Client: My target is an RRM domain-containing protein from Leptolyngbyaceae: MNSYPLSSLKVPSGSTPIVLQKLVKRCHVALPDTLEPVSAIVFEQQFYAYVRFFPTSEAAQRGATRMVERGNRVVLTRIPKGLVLWVWVPDALLIPSSAKSTKKSD

My starting binder is a nanobody: QVQLVESGGGSVQPGESLRLSCQASGRTDGLFSMAWYRQAPGKQRELVARILVNGGTYYGDSAWGRFTISRDNTRNTVYLQMTSLNVEDTAVYYCNGMGFEDPIGGLLGQYWGRGTQVTVSS

A model of the two together, with the target as the first chain:
């Protein structure tokens, strides 16, 4: 019984949500220890950071599927030139405006 | 491409300690962050601790005062030292890594391990 694979862990293949990019809010977030803010969207009240652009839907879905199979939550957005892949970053990447960021540990 | 492998999970009694390890392999030179998350049955995955390439650390509320994250750069390994464990710490603990896959930048990668079970029971 306990040796069975978790039934909910099998990711549905080939099905990552695609939304129009105009329908999601764009922002920039600071990733931990990053030198520059990165492009992000807000989707379902969570931050998704930019991963890459794909010119075709087929390539975008293959890239998204690979990331999902590795445990990521992703979303695709449609723009005139193709699709953009975004990855959920579980803790809010925004650090308060007084961020301490690049300090080394003692 | 990066692969993360967790180890060190197991069953312990309340008040005991465990040390989890996460060994990274592959193109690890682009990682700027490694972290531990956990997911208990029926709960969402939550941050436990994070360590940045500059050495900065921070902790989720669940780890407050009891857990310490550390890194051994010579072994590409991140540790989570857990002390004063209680039943609410029972969860699958996942290693997470973030980095850039392209030296020029712009290709964010995020990587997860398969997880290691920690069970605290009397």
């Amino acid at each position: 019984m306990n040796s069975y694979p978790l039934s909910s862990l099998k990711v549905p293949s080939g099905s990552t949500p695609i939304v129009l990019q105009k329908l999601v809010k764009r922002c920039h977030v600071a990733l931990p220890d990053t030198l520059e803010p990165v492009s992000a969207i807000v989707f379902e009240q969570q931050f998704y950071a930019y991963v890459r652009f794909f010119p075709t839907s087929e390539a975008a879905q293959r890239g998204a599927t690979r990331m999902v199979e590795r445990g990521n939550r992703v979303v695709l957005t449609r723009i005139p030139k193709g699709l953009v892949l975004w990855v959920w970053v579980p803790d809010a990447l925004l650090i308060p405006s007084s961020a301490k960021s690049t300090k080394k540990s003692d | 491409q990066v692969q993360l492998v967790e180890s060190g999970g197991g069953s312990v009694q309340p008040g005991e300690s465990l040390r989890l390890s996460c060994q990274a392999s592959g193109r690890t030179d682009g990682l700027f962050s490694m972290a531990w998350y956990r997911q208990a049955p029926g709960k969402q995955r939550e941050l436990v601790a994070r360590i940045l390439v500059n050495g900065g650390t921070y902790y989720g509320d669940s780890a407050w005062g009891r857990f310490t994250i550390s890194r051994d750069n010579t072994r590409n390994t991140v540790y989570l030292q857990m002390t004063s464990l209680n039943v609410e710490d029972t969860a699958v603990y996942y290693c997470n890594g973030m980095g850039f896959e392209d030296p020029i930048g712009g290709l964010l990668g995020q990587y997860w391990g398969r997880g290691t079970q920690v069970t605290v029971s009397s």

Where does it sit?

Consultant: Its site includes the target loop around Pro32, strand residues such as Arg52, and the stretches Arg70 to Asn72 and Trp88 to Asp91. Numbering is sequential along each chain, with no antibody scheme. All structures and binding effects here are computed predictions, not measurements.

Client: Tell me whether the L52F+L108T mutant gains or loses affinity.

Consultant: It loses a great deal of predicted affinity. In the starting binder, Leu52 in CDR2 rests against target Pro32 and Asp33, and Leu108 in CDR3 against target Leu31. The mutant has no reliable pose, and the two effects cannot be separated here.

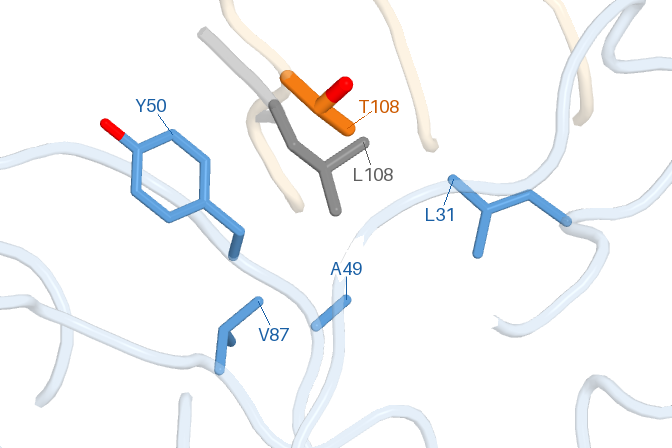
L108T near target Leu31 and Val87, with the old side chain gray, the new one orange and target residues blue. Dashes in these pictures mark polar contacts in a single prediction; the discussion ignores those that don't recur across predictions.

Client: Does R50W weaken binding?

Consultant: Yes, the prediction is far weaker. Binder Arg50 in CDR2 touches target Pro32 and forms a salt bridge with Asp91. Tryptophan is bulky and neutral, so losing that charge pair may be why no clear pose emerges.

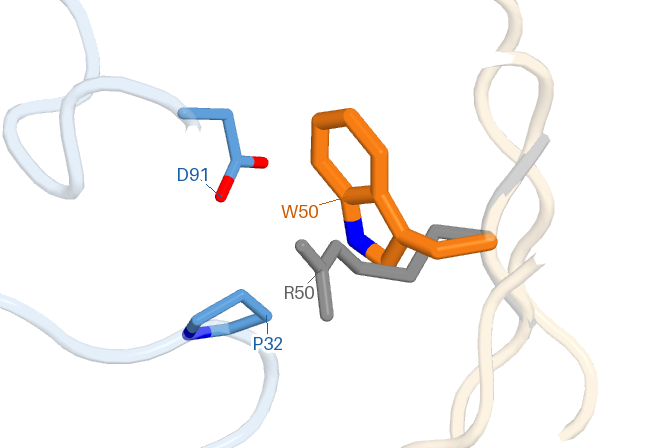
R50W beside target Pro32 and Asp91.

Client: Relative to the running best, does F32V+R50N lose or gain affinity?

Consultant: It is predicted to lose heavily, with no dependable placement. Valine shrinks binder Phe32 in CDR1, which lies against target Leu31 and Pro32, while asparagine removes the charge facing target Asp91. Either could be responsible.

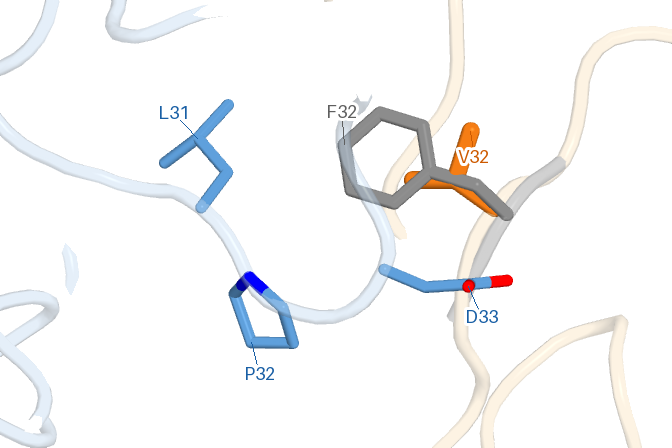
F32V beside target Leu31, Pro32 and Asp33.

Client: Does L108Y outperform the running best at binding?

Consultant: No, it is expected to underperform, and its pose is uncertain. Binder Leu108 makes a hydrophobic contact with target Leu31, where a larger ring with a polar hydroxyl probably fits less well.

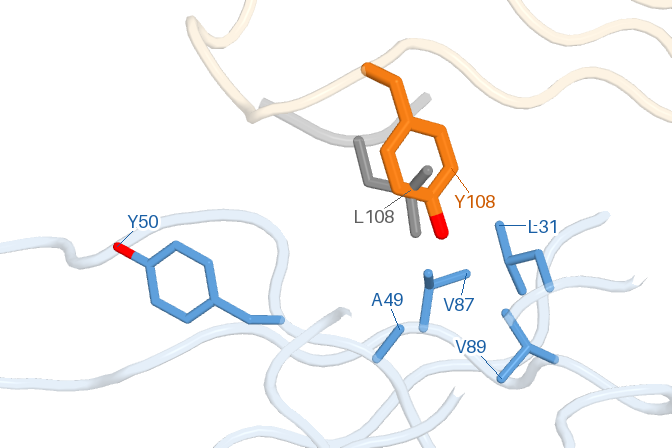
L108Y among target Leu31, Val87 and Val89.

Client: Tell me whether G106L+Q110R gains or loses affinity.

Consultant: It loses much of its computed affinity and has no settled pose. In CDR3, Gly106 only grazes target Val51, but binder Gln110 hydrogen-bonds to target Asn72 through both backbone and side chain, and to the backbone of target Trp88. Arginine may disrupt that network, though the leucine could also contribute.

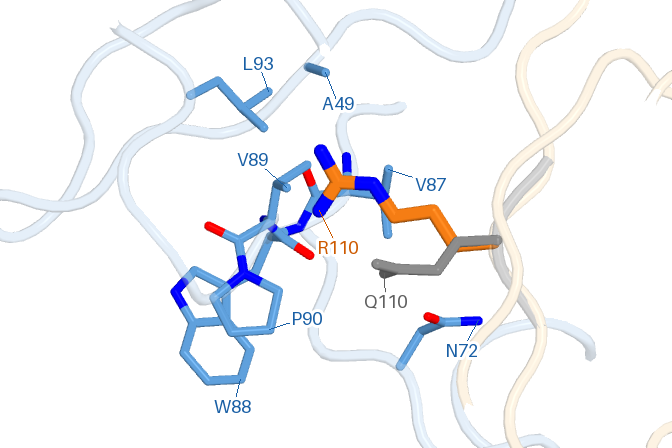
Q110R near target Asn72, Val87 and Trp88.

Client: Does L107E weaken binding?

Consultant: No, it strengthens predicted binding and becomes the running best. Binder Leu107 in CDR3 merely leans on target Arg52. Glutamate forms a salt bridge with that arginine and also contacts target Val51, so complementary charge is the likely benefit.

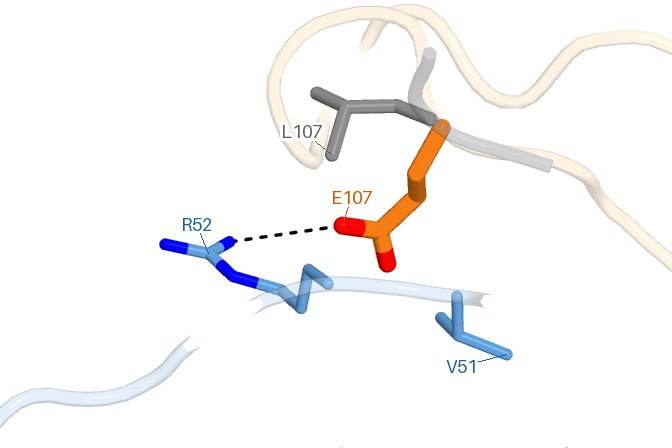
L107E beside target Val51 and Arg52.

Client: Against that new running best, does Q110N lose or gain affinity?

Consultant: Modelled affinity drops sharply, and no clear pose remains. Asparagine keeps the amide but is one carbon shorter, perhaps too short to link target Asn72 and Trp88.

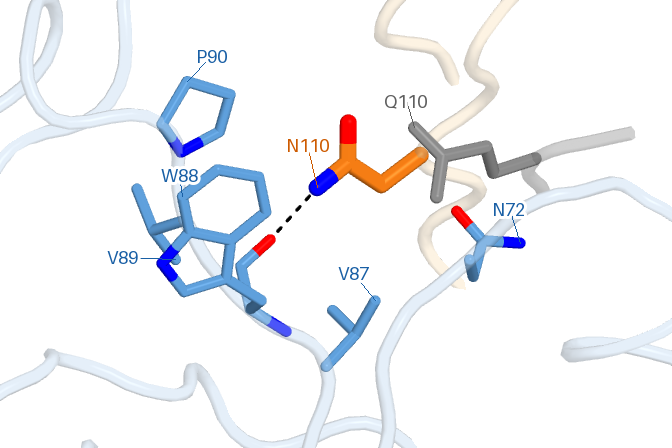
Q110N near target Asn72 and Trp88.

Client: Does R50Y+Y111A outperform the running best?

Consultant: No, it is predicted to bind far worse, without a reliable placement. It removes both the binder's charge at target Asp91 and the CDR3 ring, Tyr111, that lies against target Arg70. Their separate costs are unknown.

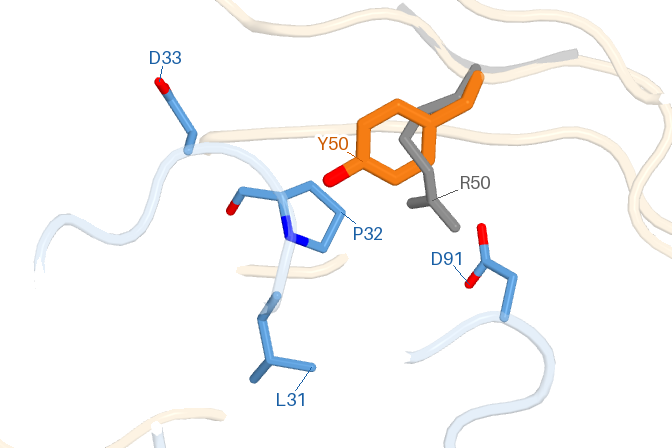
R50Y near target Leu31, Pro32, Asp33 and Asp91.

Client: Tell me whether F32L+L108I gains or loses affinity.

Consultant: A large loss is predicted. In the running best, binder Phe32 covers target Pro32, Asp33 and Thr34, and binder Leu108 meets target Leu31. Both replacements stay hydrophobic, yet the pose becomes uncertain, suggesting that shape matters at one or both positions.

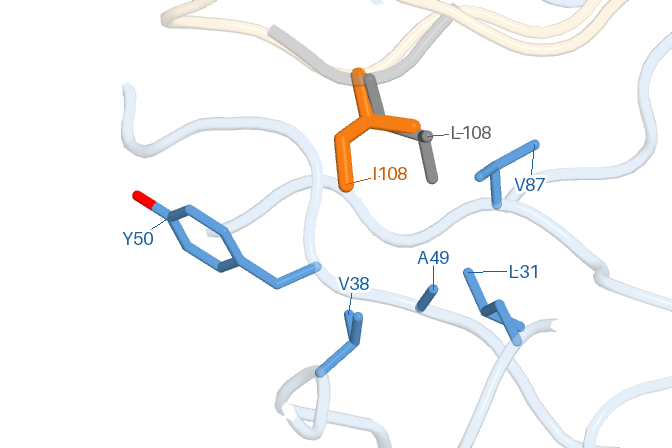
L108I among target Leu31, Val38 and Val87.

Client: Does R50Y+L52F weaken binding?

Consultant: Yes, severely in the prediction, leaving no trustworthy pose. Two CDR2 side chains touching target Pro32 become aromatic, which could crowd that loop, and tyrosine cannot keep the salt bridge to target Asp91.

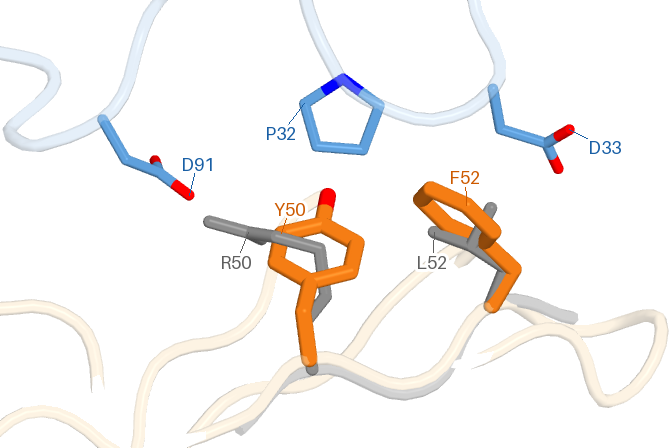
R50Y+L52F beside target Pro32, Asp33 and Asp91.

Client: Does L52E lose or gain affinity relative to the running best?

Consultant: It is expected to lose a lot, and its placement is unresolved. Binder Leu52 sits against target Pro32 and Asp33, so glutamate probably gives up nonpolar contact while bringing two negative charges together.

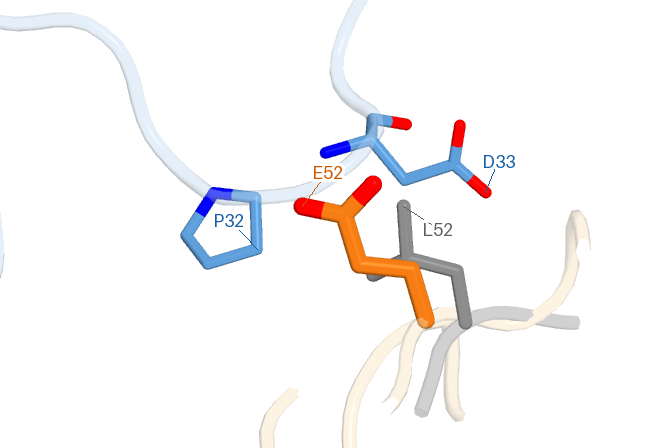
L52E beside target Pro32 and Asp33.

Client: Does Q110I outperform the running best?

Consultant: No, its computed binding is weaker. Isoleucine keeps the backbone hydrogen bond to target Asn72 and touches target Val87, but lacks glutamine's side-chain bonds to Asn72 and Trp88. The pose shifts, and binder Gln1 loses a hydrogen bond to target Arg70. The added hydrophobic contact apparently cannot compensate.

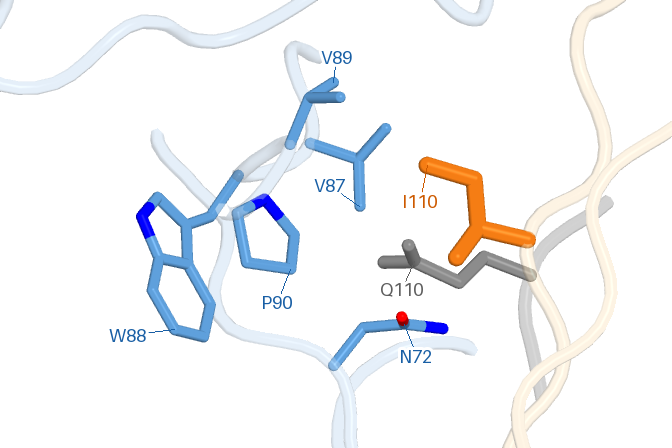
Q110I near target Asn72, Val87 and Trp88.

Client: Tell me whether L52F alone gains or loses affinity.

Consultant: It loses heavily in the prediction, with no dependable pose. Phenylalanine is hydrophobic like leucine, so the likely problem is fitting a rigid ring against target Pro32 and Asp33.

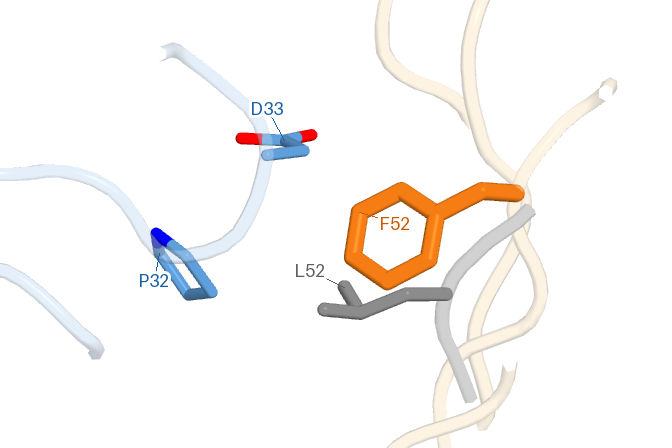
L52F beside target Pro32 and Asp33.

Client: Does G106R weaken binding?

Consultant: No, it strengthens modelled binding and joins L107E in the running best. Binder Gly106 has no consistent target contact, and arginine only brushes target Val51, so the contacts do not explain the gain.

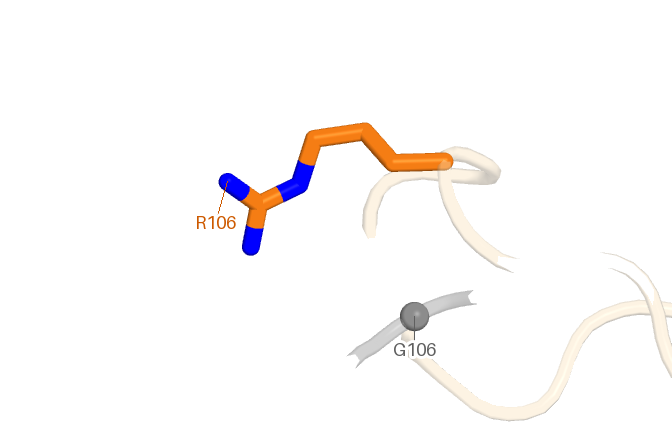
G106R, with no target residue close enough to be drawn.

Client: Compared with that running best, does Y59L+M98R lose or gain affinity?

Consultant: It gains predicted affinity, and both substitutions carry forward. Binder Met98 in CDR3 touches target Leu31; arginine keeps that contact and adds salt bridges to target Asp33 and Asp91. Its long nonpolar stem and charged tip seem suited to this mixed patch. Position 59 in CDR2 has no lasting contact before or after, but neither substitution is tested alone.

The pose also shifts. Binder Ser33 now touches and hydrogen-bonds to target Asp33, and binder Phe32 gains contact with target Thr34. Meanwhile, binder Arg50 leaves target Pro32, and binder Leu108 leaves target Leu31.

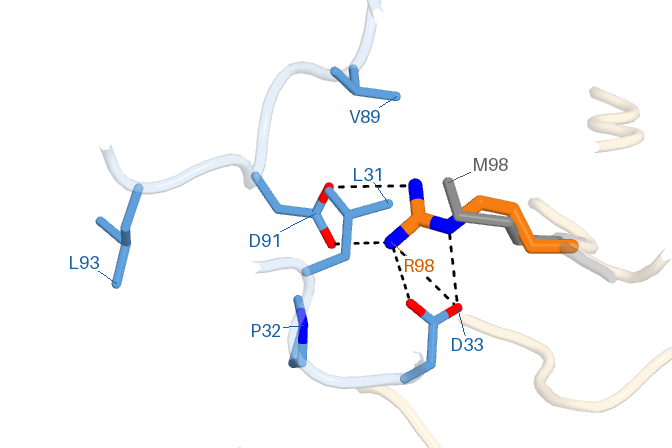
M98R among target Leu31, Asp33 and Asp91.

Client: Does R50Y alone outperform the running best?

Consultant: No, its expected binding is far worse, with no clear pose. Binder Arg50 now forms salt bridges with both target Asp33 and Asp91. Neutral tyrosine cannot, and binder Arg98 apparently does not make up for it.

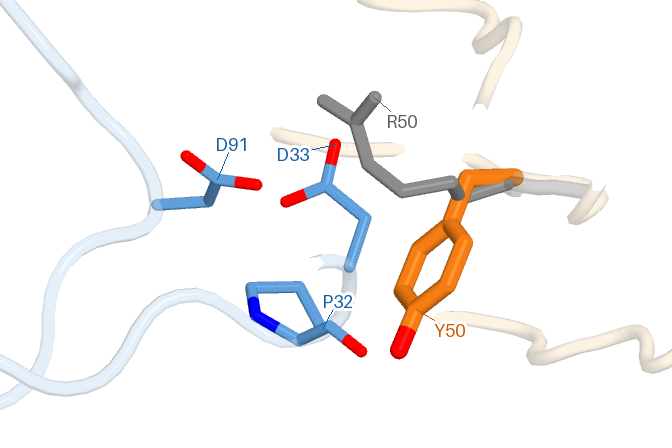
R50Y beside target Pro32, Asp33 and Asp91.

Client: Tell me whether S33Y gains or loses affinity.

Consultant: Computed affinity falls steeply, and the placement becomes uncertain. Binder Ser33 in CDR1 sits close against target Asp33 and hydrogen-bonds to it. Tyrosine holds its hydroxyl much farther out, on a ring that probably has no room.

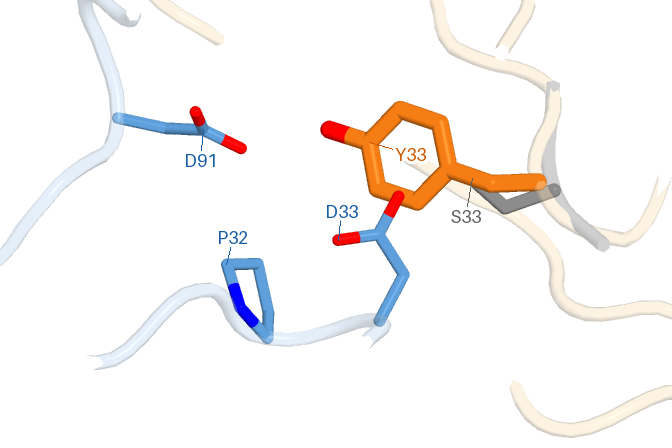
S33Y near target Pro32, Asp33 and Asp91.

Client: Does F32R+R50K weaken binding?

Consultant: No, it strengthens predicted binding, and both substitutions are kept. Binder Lys50 preserves the salt bridges to target Asp33 and Asp91, while its packing moves from Asp33 to Pro32. Binder Arg32 only skims target Asp33, where phenylalanine lies against both Asp33 and Thr34.

Elsewhere, binder Arg98 settles against target Asp33 and binder Phe100 against target Thr34, while binder Tyr58 loses a hydrogen bond to the backbone of target Pro32. Retained charge plausibly explains why lysine is tolerated, but the gain cannot be assigned to either substitution.

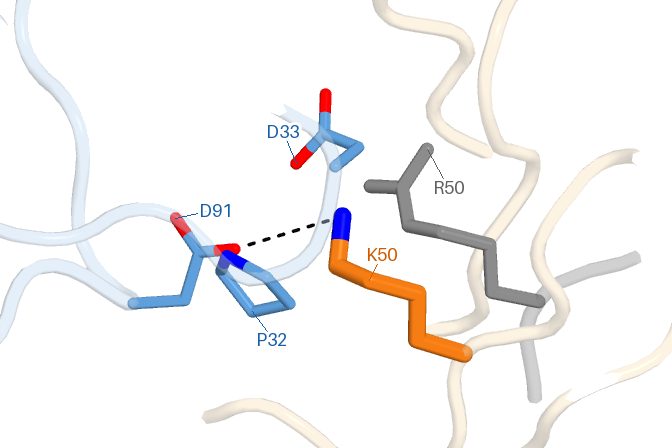
R50K beside target Pro32, Asp33 and Asp91.

Client: Which design is best overall?

Consultant: The one carrying F32R+R50K+Y59L+M98R+G106R+L107E, which has a confidently modelled interface and is predicted to bind far better than the start: QVQLVESGGGSVQPGESLRLSCQASGRTDGLRSMAWYRQAPGKQRELVAKILVNGGTYLGDSAWGRFTISRDNTRNTVYLQMTSLNVEDTAVYYCNGRGFEDPIGRELGQYWGRGTQVTVSS

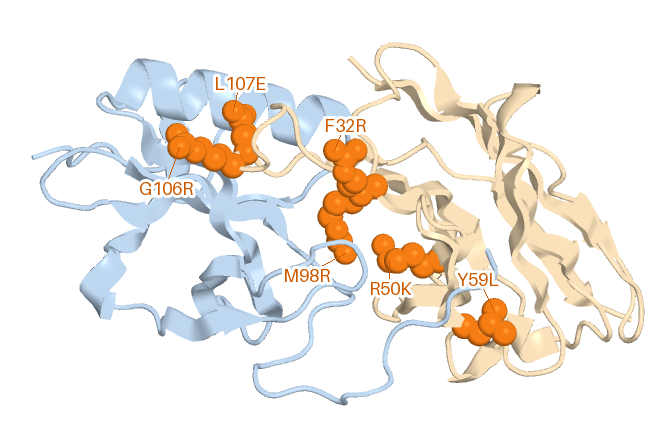
The whole final complex, with the target pale blue, the binder pale orange and side chains that differ from the start as orange spheres.

Client: What does this target want from a binder?

Consultant: The predictions favor matched charges: positive side chains at binder positions 50 and 98 facing target Asp33 and Asp91, and glutamate at binder 107 facing target Arg52. They also favor keeping the binder's small Ser33 and aliphatic Leu52 against the target's Pro32 and Asp33 loop, and its Gln110 linking target Asn72 and Trp88.

Other modelled contacts support these, though none is tested alone. Binder Glu101 and Tyr111 engage target Arg70, while framework Tyr37 and Trp112 rest on target Pro90 and hydrogen-bond to target Asp91 and Asn72, respectively.

On the binder, the predictions argue against neutral residues at 50, tyrosine at 33 or 108, phenylalanine or glutamate at 52, and shortening Gln110 or removing its amide.